# Shaping a minibinder against a Kocuria head-tail adaptor protein

The starting design was a helical minibinder of 65 residues, lying with its second helix across the strands and loops of its target, a head-tail adaptor protein from Kocuria.

Target sequence: MILLPNATAVILRPRVVNDMGSEFVDWEHPERIEFPGPCHVQDGATTETFERADSVETAYTLWAPLTPAVKPNDRVEFTYTAPPVTGTVTGLQVHGRPRVMIDPVDPDDSFQRVELTRLEG

Starting design: SPLSEEERKELLMKEVADALVEMGFSRQTAMMVVYSVAPEIEDEASVQRIVEQAREVKRAREAAQ

Modelled complex:
């Protein structure tokens, strides 16, 4: 079990291109939005998420600063920052709505839980 | 105890978070970790085990440099 922050992460947000009044999603040049601080990544779903999941298998759960807010159509890349694991994990999409955890004492300490699934497989 | 099960759980989670903050993490980061292991936080004994595991991980990371 990984009990300490172990990753940095980047949101990949598709651009919406307006062409003759129609909107198209451009995945060739996504906006890259970095989280300003450390993130915590777990393999698979949390116990709570697993109890409600009856379709798509969660590959990773990402715990991240609240800003920037993750949107349902975003993709995510993360890079491990602490042993024993290394490397960057790509090809992940956001599943569902991120869960926001508001800190009642200091809202600046709020964070989000993001479920990530593999784009293919 | 006059505390609800939810209130008791919140206090145990705060105890873990406080220990992580003492280790040098921001409160935001500490709470992210606490929520990631929340199902394992059941009583004072589990709090002590979790905190000790976190200290061991931190020591191992520092020793690996």
């Amino acid at each position: 079990m990984i009990l300490l922050p172990n990753a940095t992460a980047v949101i990949l947000r598709p651009r919406v291109v307006n062409d003759m009044g129609s909107e198209f999603v451009d995945w060739e040049h996504p906006e890259r939005i970095e989280f300003p601080g450390p993130c915590h990544v777990q393999d698979g779903a949390t116990t709570e998420t697993f109890e409600r999941a009856d379709s798509v298998e969660t590959a990773y759960t990402l715990w991240a600063p609240l800003t920037p807010a993750v949107k349902p159509n975003d993709r995510v890349e993360f890079t491990y920052t602490a042993p024993p694991v290394t490397g960057t994990v790509t090809g992940l999409q956001v599943h569902g709505r991120p869960r926001v955890m508001i800190d009642p004492v200091d809202p600046d300490d709020s964070f989000q839980r993001v479920e990530l699934t593999r784009l293919e497989g | 105890s006059p505390l609800s099960e939810e209130e008791r759980k919140e206090l145990l989670m705060k105890e873990v978070a406080d220990a992580l903050v003492e280790m040098g993490f921001s409160r935001q980061t500490a709470m992210m970790v606490v929520y990631s292991v929340a199902p394992e936080i059941e009583d004072e004994a589990s709090v002590q085990r979790i905190v000790e595991q976190a200290r061991e991980v931190k020591r191992a990371r520092e020793a690996a440099q």

All structures and binding effects described here were inferred by computation, not observed in experiments.

In the middle of helix 2, binder Met32 and Tyr35 rested against target Trp63 and Phe111, while binder Ser36 hydrogen-bonded to target His40 and Gln42. Near the start of that helix, binder Arg27 formed salt bridges with target Asp103 and Asp109. Helix 3 helped cover the target's greasy N-terminal stretch of Leu3, Leu4 and Pro5.

Each trial changed the binder's best version so far, called the parent sequence, and was compared with it.

## Trial 1: Arg27Asn

The predicted consequence of Arg27Asn for complex formation was a large loss. Arginine had paired with target Asp103 and Asp109, and the variant had no reliable binding pose. A short, neutral asparagine probably left this acidic patch without a partner.

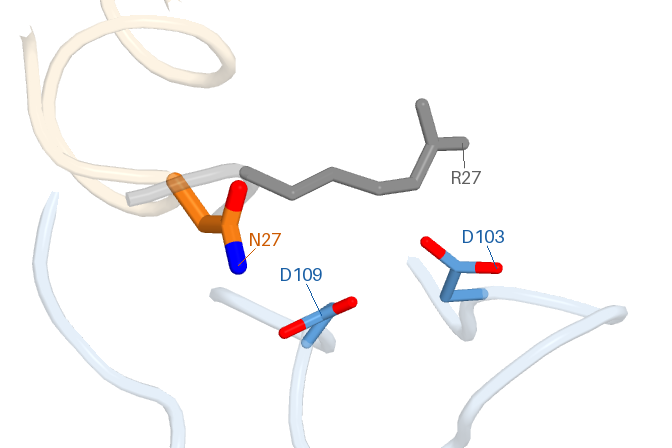
Arg27Asn laid onto the parent's pose near target Asp103 and Asp109, with the old side chain gray, the new one orange and target residues blue. Each close-up shows one of several predicted models, with close polar atoms joined by dashes; the text follows the consensus of the predictions, so the two can differ.

## Trial 2: Gln28Glu + Tyr35Gly

The Gln28Glu + Tyr35Gly variant showed far poorer predicted binding and could not be placed confidently. Binder Gln28 had hydrogen-bonded to the backbone of target Ser110, and binder Tyr35 had covered target Trp63, Met101 and Phe111. A negative charge beside target Asp109, the loss of the ring, or both could have been responsible.

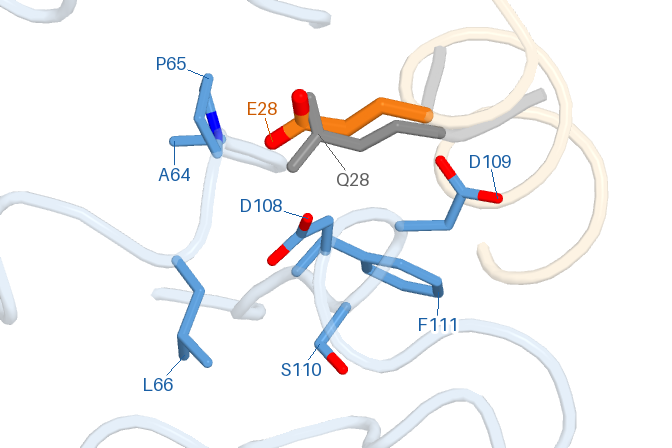
Gln28Glu laid onto the parent's pose, near target Pro65, Asp109 and Ser110.

## Trial 3: Ser36Thr + Ala54Glu

Against the parent sequence, the computed outcome for Ser36Thr + Ala54Glu was a large loss, with no convincing pose. Binder Ser36 had fitted among target His40, Gln42 and Trp63, where an extra methyl might crowd. Binder Ala54 had only grazed target Leu3 and Leu4, unpromising neighbors for a charge. The effects could not be separated.

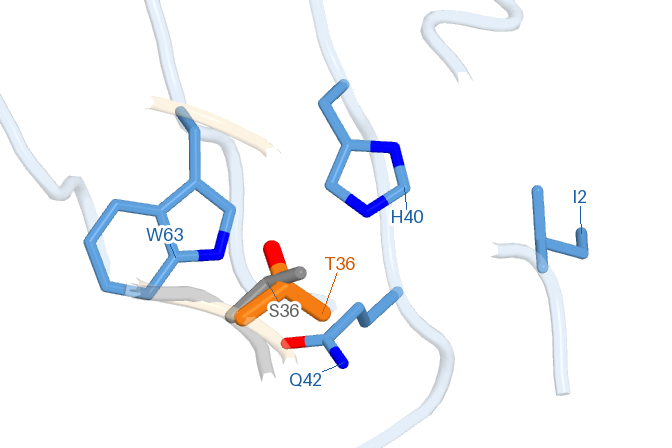
Ser36Thr overlaid on the parent's pose, among target His40, Gln42 and Trp63.

## Trial 4: Thr29Met + Pro39Phe

Thr29Met + Pro39Phe made predicted binding much weaker. Binder Thr29 had leaned on target Pro5, while binder Pro39 had hardly reached target Thr47. Both changes added bulk, but without a trustworthy pose the cause remained unclear.

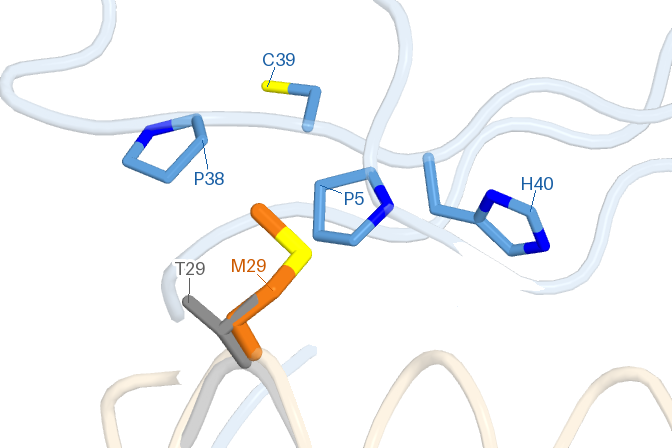
Thr29Met placed on the parent's pose, beside target Pro5, Pro38 and His40.

## Trial 5: Met31Phe + Val33Thr

The Met31Phe + Val33Thr mutant was expected to bind less avidly than the parent sequence. Binder Met31 had touched target Phe111, whereas phenylalanine found no lasting partner. Binder Thr33 kept target Leu3 and Leu4 but lost Pro5 and His40. The pose shifted, and binder Gln28 lost its hydrogen bond to target Ser110. Either change might have caused the slip.

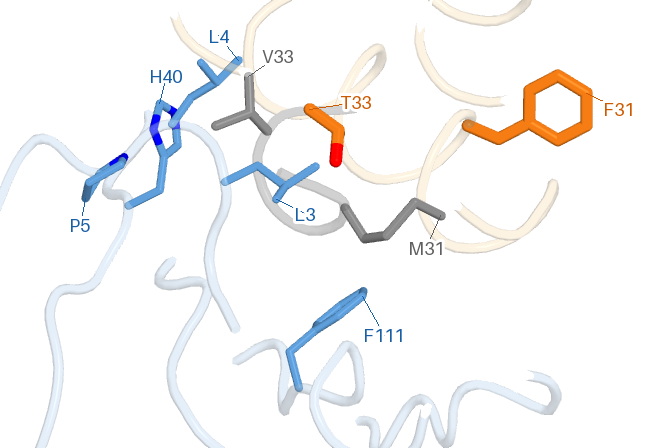
Met31Phe + Val33Thr with target Leu3, Leu4, Pro5, His40 and Phe111.

## Trial 6: Met31Arg

Versus the parent sequence, Met31Arg was predicted to bind better. Arginine kept methionine's contact with target Phe111, adding a salt bridge to target Asp103 and a hydrogen bond to the backbone of target Asp109. Its long stem and charged tip seemed well suited to a spot where an aromatic ring borders acidic residues. Binder Arg27 lost its own salt bridges, suggesting that position 31 had taken over the charge pairing. This variant became the parent sequence.

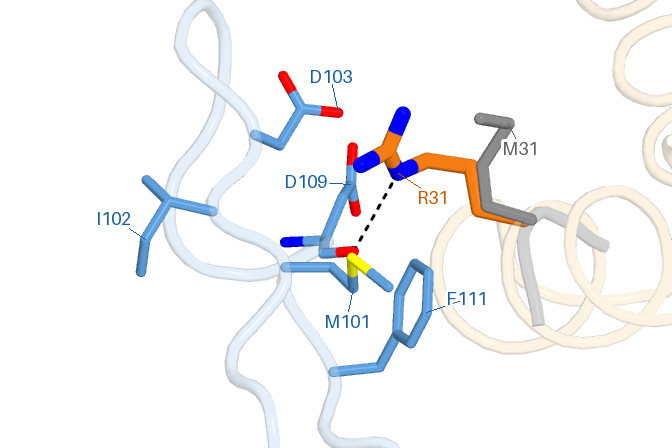
Met31Arg with target Asp103, Asp109 and Phe111.

## Trial 7: Gln28Asn

Gln28Asn brought a large loss in predicted complex formation, leaving no dependable pose. Glutamine had lain against target Pro65 and Asp109 while bonding to the backbone of target Ser110. Asparagine offers the same amide on a chain one carbon shorter, so reach probably mattered.

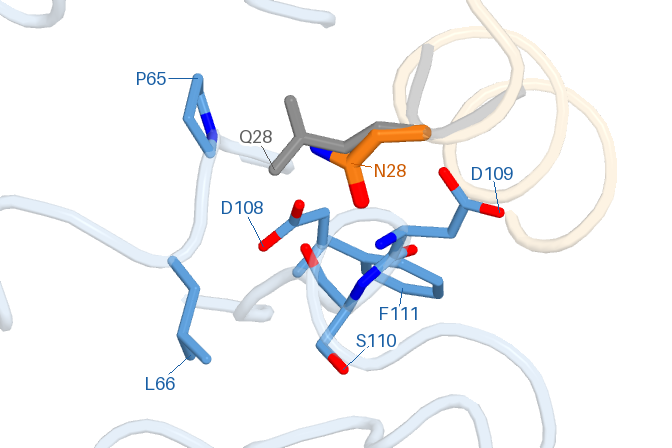
Gln28Asn laid onto the parent's pose, near target Pro65, Asp109 and Ser110.

## Trial 8: Tyr35Phe

The Tyr35Phe variant showed essentially unchanged predicted binding. Phenylalanine kept the contacts with target Trp63 and Phe111 and touched Met101, while binder Arg61 gained a hydrogen bond to the backbone of target Leu4. The tyrosine hydroxyl appeared dispensable, but removing it offered no clear benefit, and Tyr35 stayed.

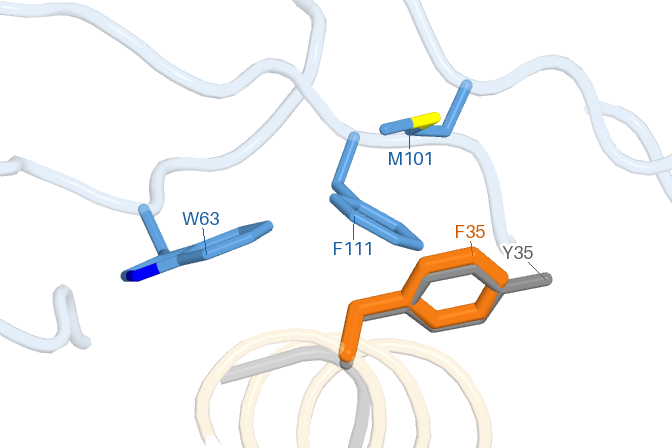
Tyr35Phe with target Trp63, Met101 and Phe111.

## Trial 9: Phe25Leu + Gln53Glu

Relative to the parent sequence, the computed outcome for Phe25Leu + Gln53Glu was a gain. Both positions kept their partners: target Leu4 and Pro5 for binder Leu25, and target Leu3 for binder Glu53. Elsewhere, binder Ile50 and Ala54 now settled against target Leu3. Helix 3 may have fitted more closely, though neither change could be credited alone. Both were carried forward alongside Met31Arg.

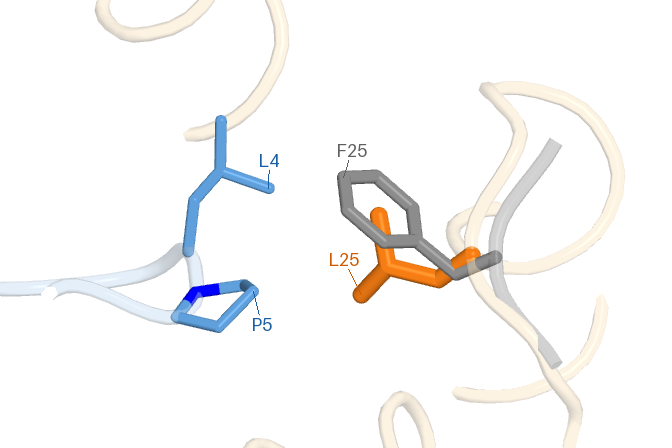
Phe25Leu with target Leu4 and Pro5.

## Trial 10: Leu25Tyr + Arg61Tyr

Leu25Tyr + Arg61Tyr made modelled binding weaker. Binder Tyr25 still met target Leu4 and Pro5. Binder Tyr61 traded arginine's hydrogen bond to the target backbone at Pro5 for one at Leu4, and reached target Pro83. Binder Val33 exchanged target His40 for Pro5, and binder Val37 lost target Met1 and Leu3, hinting at a looser fit around the target's N-terminus.

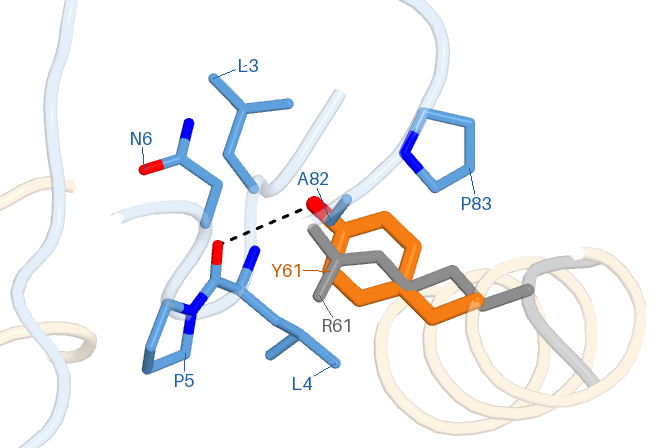
Arg61Tyr with target Leu4, Pro5, Ala82 and Pro83.

## Trial 11: Met32Lys + Val33Phe

The Met32Lys + Val33Phe mutant was expected to bind far less avidly than the parent sequence. Binder Met32 had nestled against target Trp63, Ala64 and Phe111, but lysine held no stable contact. The binder adopted a different pose, with position 33 leaving target Leu3, Leu4 and His40 for Ile102, Pro107 and Ser110. Charge in a hydrophobic site, extra bulk beside it, or both may have dislodged it.

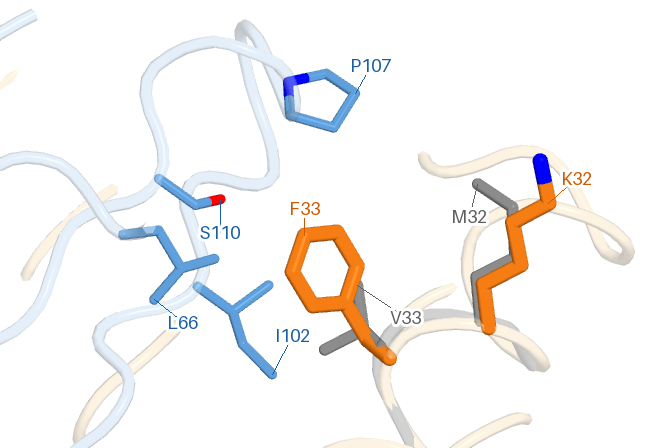
Met32Lys + Val33Phe with the old binder laid onto the new pose, near target Ile102, Pro107 and Ser110.

## Trial 12: Tyr35Trp + Ala54Leu

Versus the parent sequence, Tyr35Trp + Ala54Leu was predicted to bind far worse. Tryptophan retained tyrosine's contacts with target Trp63, Met101 and Phe111. Binder position 54, however, moved from target Leu3 to Leu4. Binder Ile50 and Glu53 also lost target Leu3, and binder Val33 lost target His40. The larger leucine may have wedged helix 3 away, although this trial alone could not assign blame.

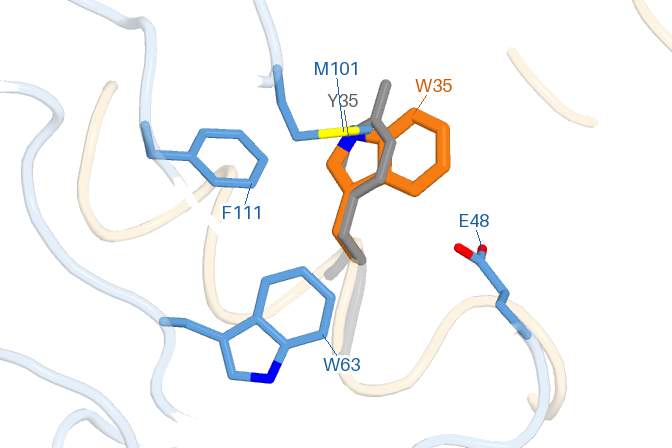
Tyr35Trp with target Glu48, Trp63, Met101 and Phe111.

## Trial 13: Arg61Tyr

For Arg61Tyr alone, the predicted effect on complex formation was a loss. Arginine had lain against target Leu4 and Ala82 and hydrogen-bonded to the backbone of target Pro5. Tyrosine touched only target Pro83. A rigid ring apparently made a poor substitute for a long, flexible hydrogen-bond donor, which could also account for trial 10.

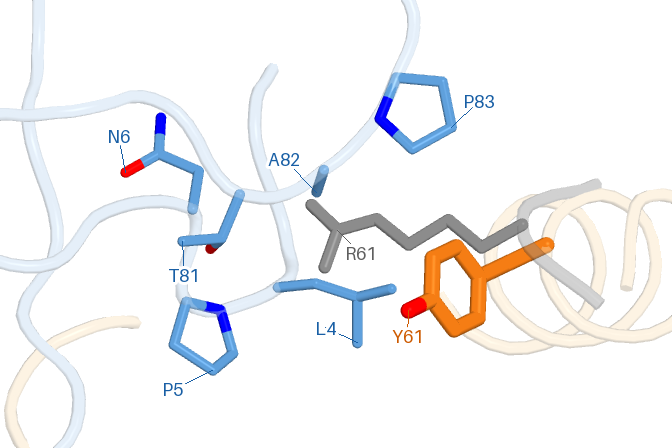
Arg61Tyr near target Leu4, Pro5, Ala82 and Pro83.

## Trial 14: Thr29Glu + Glu42Thr

The Thr29Glu + Glu42Thr variant showed poorer computed binding. Binder Glu29 kept target Pro5 and added Pro38, and binder Val33 also gained target Pro5. Binder position 42, in a loop, had no persistent contact before or after. The contacts did not explain this result.

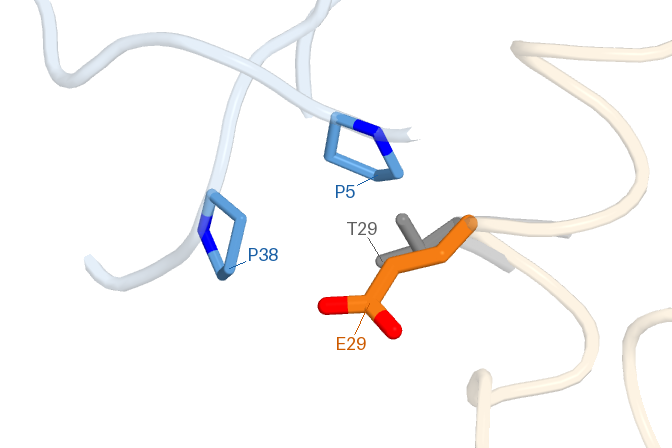
Thr29Glu with target Pro5 and Pro38.

## Trial 15: Ala60Glu + Arg61Tyr

Compared with the parent sequence, the predicted outcome for Ala60Glu + Arg61Tyr was a large loss. Binder Tyr61 touched target Leu4, Ala82 and Pro83 but lacked the hydrogen bond to Pro5. The drop exceeded that for Arg61Tyr alone, suggesting an added cost from Ala60Glu. The contacts gave no reason, since neither residue at position 60 steadily engaged the target.

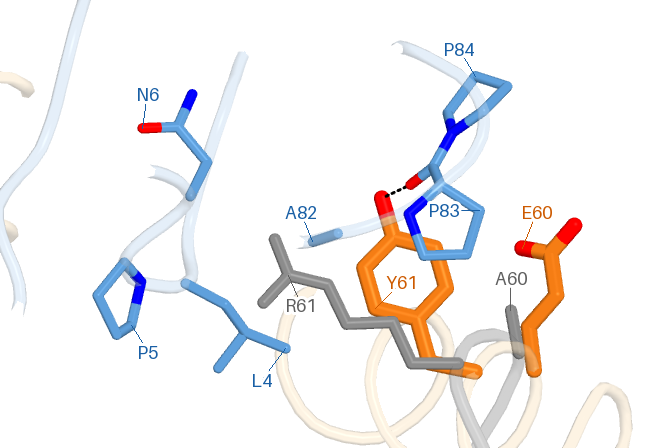
Ala60Glu + Arg61Tyr with target Leu4, Pro5, Ala82 and Pro83.

## Trial 16: Arg31Gly

Arg31Gly made predicted binding much weaker, and no credible pose emerged. Glycine removed the side chain that had paired with target Asp103 and rested on target Phe111. It also tends to destabilize helices, so the cost may have included a less stable helix 2.

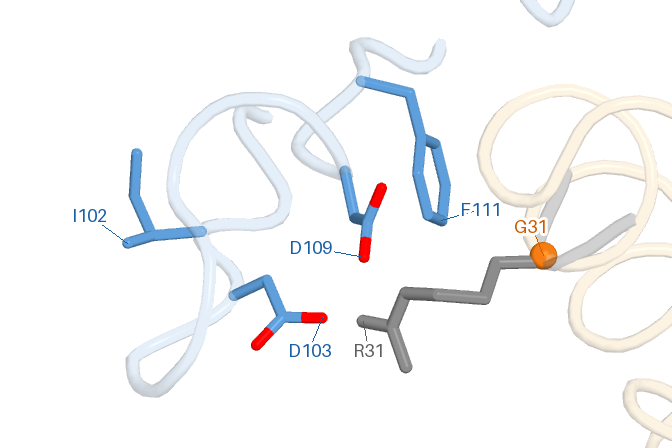
Arg31Gly overlaid on the parent's pose, near target Asp103, Asp109 and Phe111.

## Trial 17: Gln28Val + Arg61Tyr

The Gln28Val + Arg61Tyr mutant was expected to bind much less avidly than the parent sequence. Binder Val28 touched target Asp109 and Phe111 but lost Pro65 and the hydrogen bond to Ser110. Binder Tyr61 retained only target Ala82. Since Arg61Tyr alone had cost less, valine probably contributed, having neither glutamine's reach nor its amide.

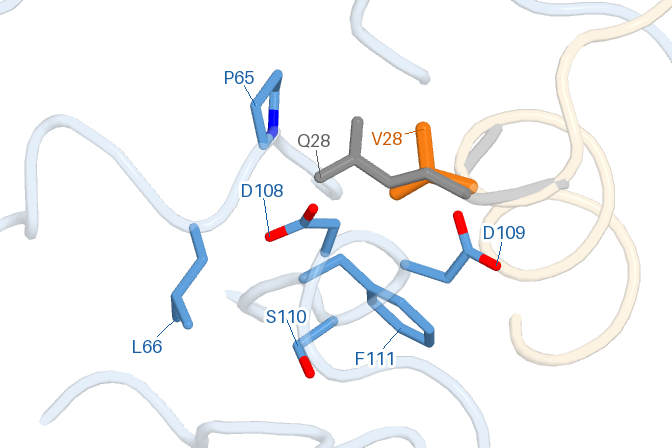
Gln28Val with target Pro65, Asp109, Ser110 and Phe111.

## Trial 18: Tyr35Trp

Tyr35Trp was predicted to bind about as well as the parent sequence, which was retained. The larger ring met the same target residues, Trp63, Met101 and Phe111. That tolerance pointed to Ala54Leu, alone or in combination with tryptophan, as the likely problem in trial 12.

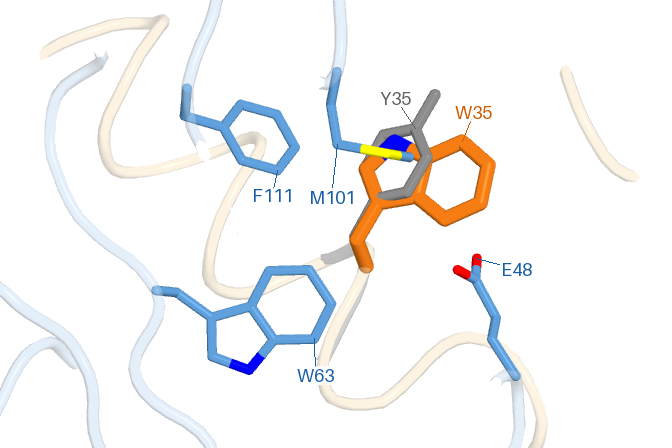
Tyr35Trp beside target Trp63, Met101 and Phe111.

## The final design and what this target wants

The best design came from trial 9 and carried Phe25Leu + Met31Arg + Gln53Glu. It was predicted to bind far better than the starting design, with a confidently modelled interface.

Final design: SPLSEEERKELLMKEVADALVEMGLSRQTARMVVYSVAPEIEDEASVQRIVEEAREVKRAREAAQ

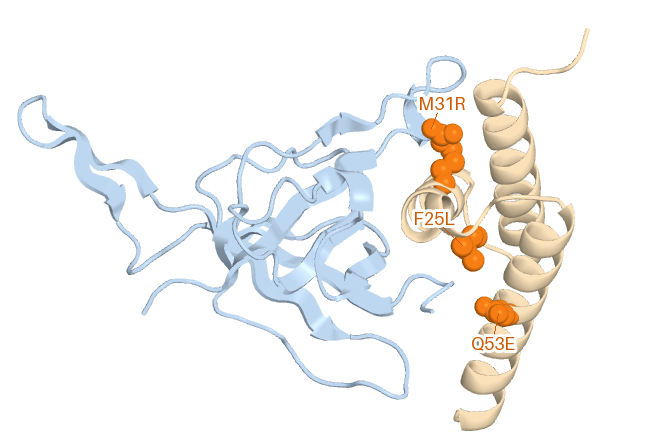
The whole final complex, with the target pale blue, the binder pale orange and the side chains changed by Phe25Leu + Met31Arg + Gln53Glu as orange spheres.

The predictions favored a hydrophobic center against target Trp63 and Phe111, supplied by binder Met32 and an aromatic ring at position 35, where tyrosine, phenylalanine and tryptophan fared alike. Beside it, the small binder Ser36 hydrogen-bonded to target His40 and Gln42.

Toward the edges, they favored long polar side chains: arginine at binder position 31 to span target Phe111 and Asp103, glutamine at 28 to reach the backbone of target Ser110, and arginine at 61 for the backbone of target Pro5. Around target Leu3 and Leu4, the preferred surface was mostly aliphatic, formed by binder Leu25, Val33, Val37, Ile50, Ala54 and Val57, along with Glu53.

The predictions argued against shortening binder Gln28, stripping the side chain from position 31 or putting tyrosine at 61, and against asparagine at 27 in the starting design. More tentatively, because these changes came in pairs, they favored keeping charge out of position 32 and bulk out of positions 33 and 54.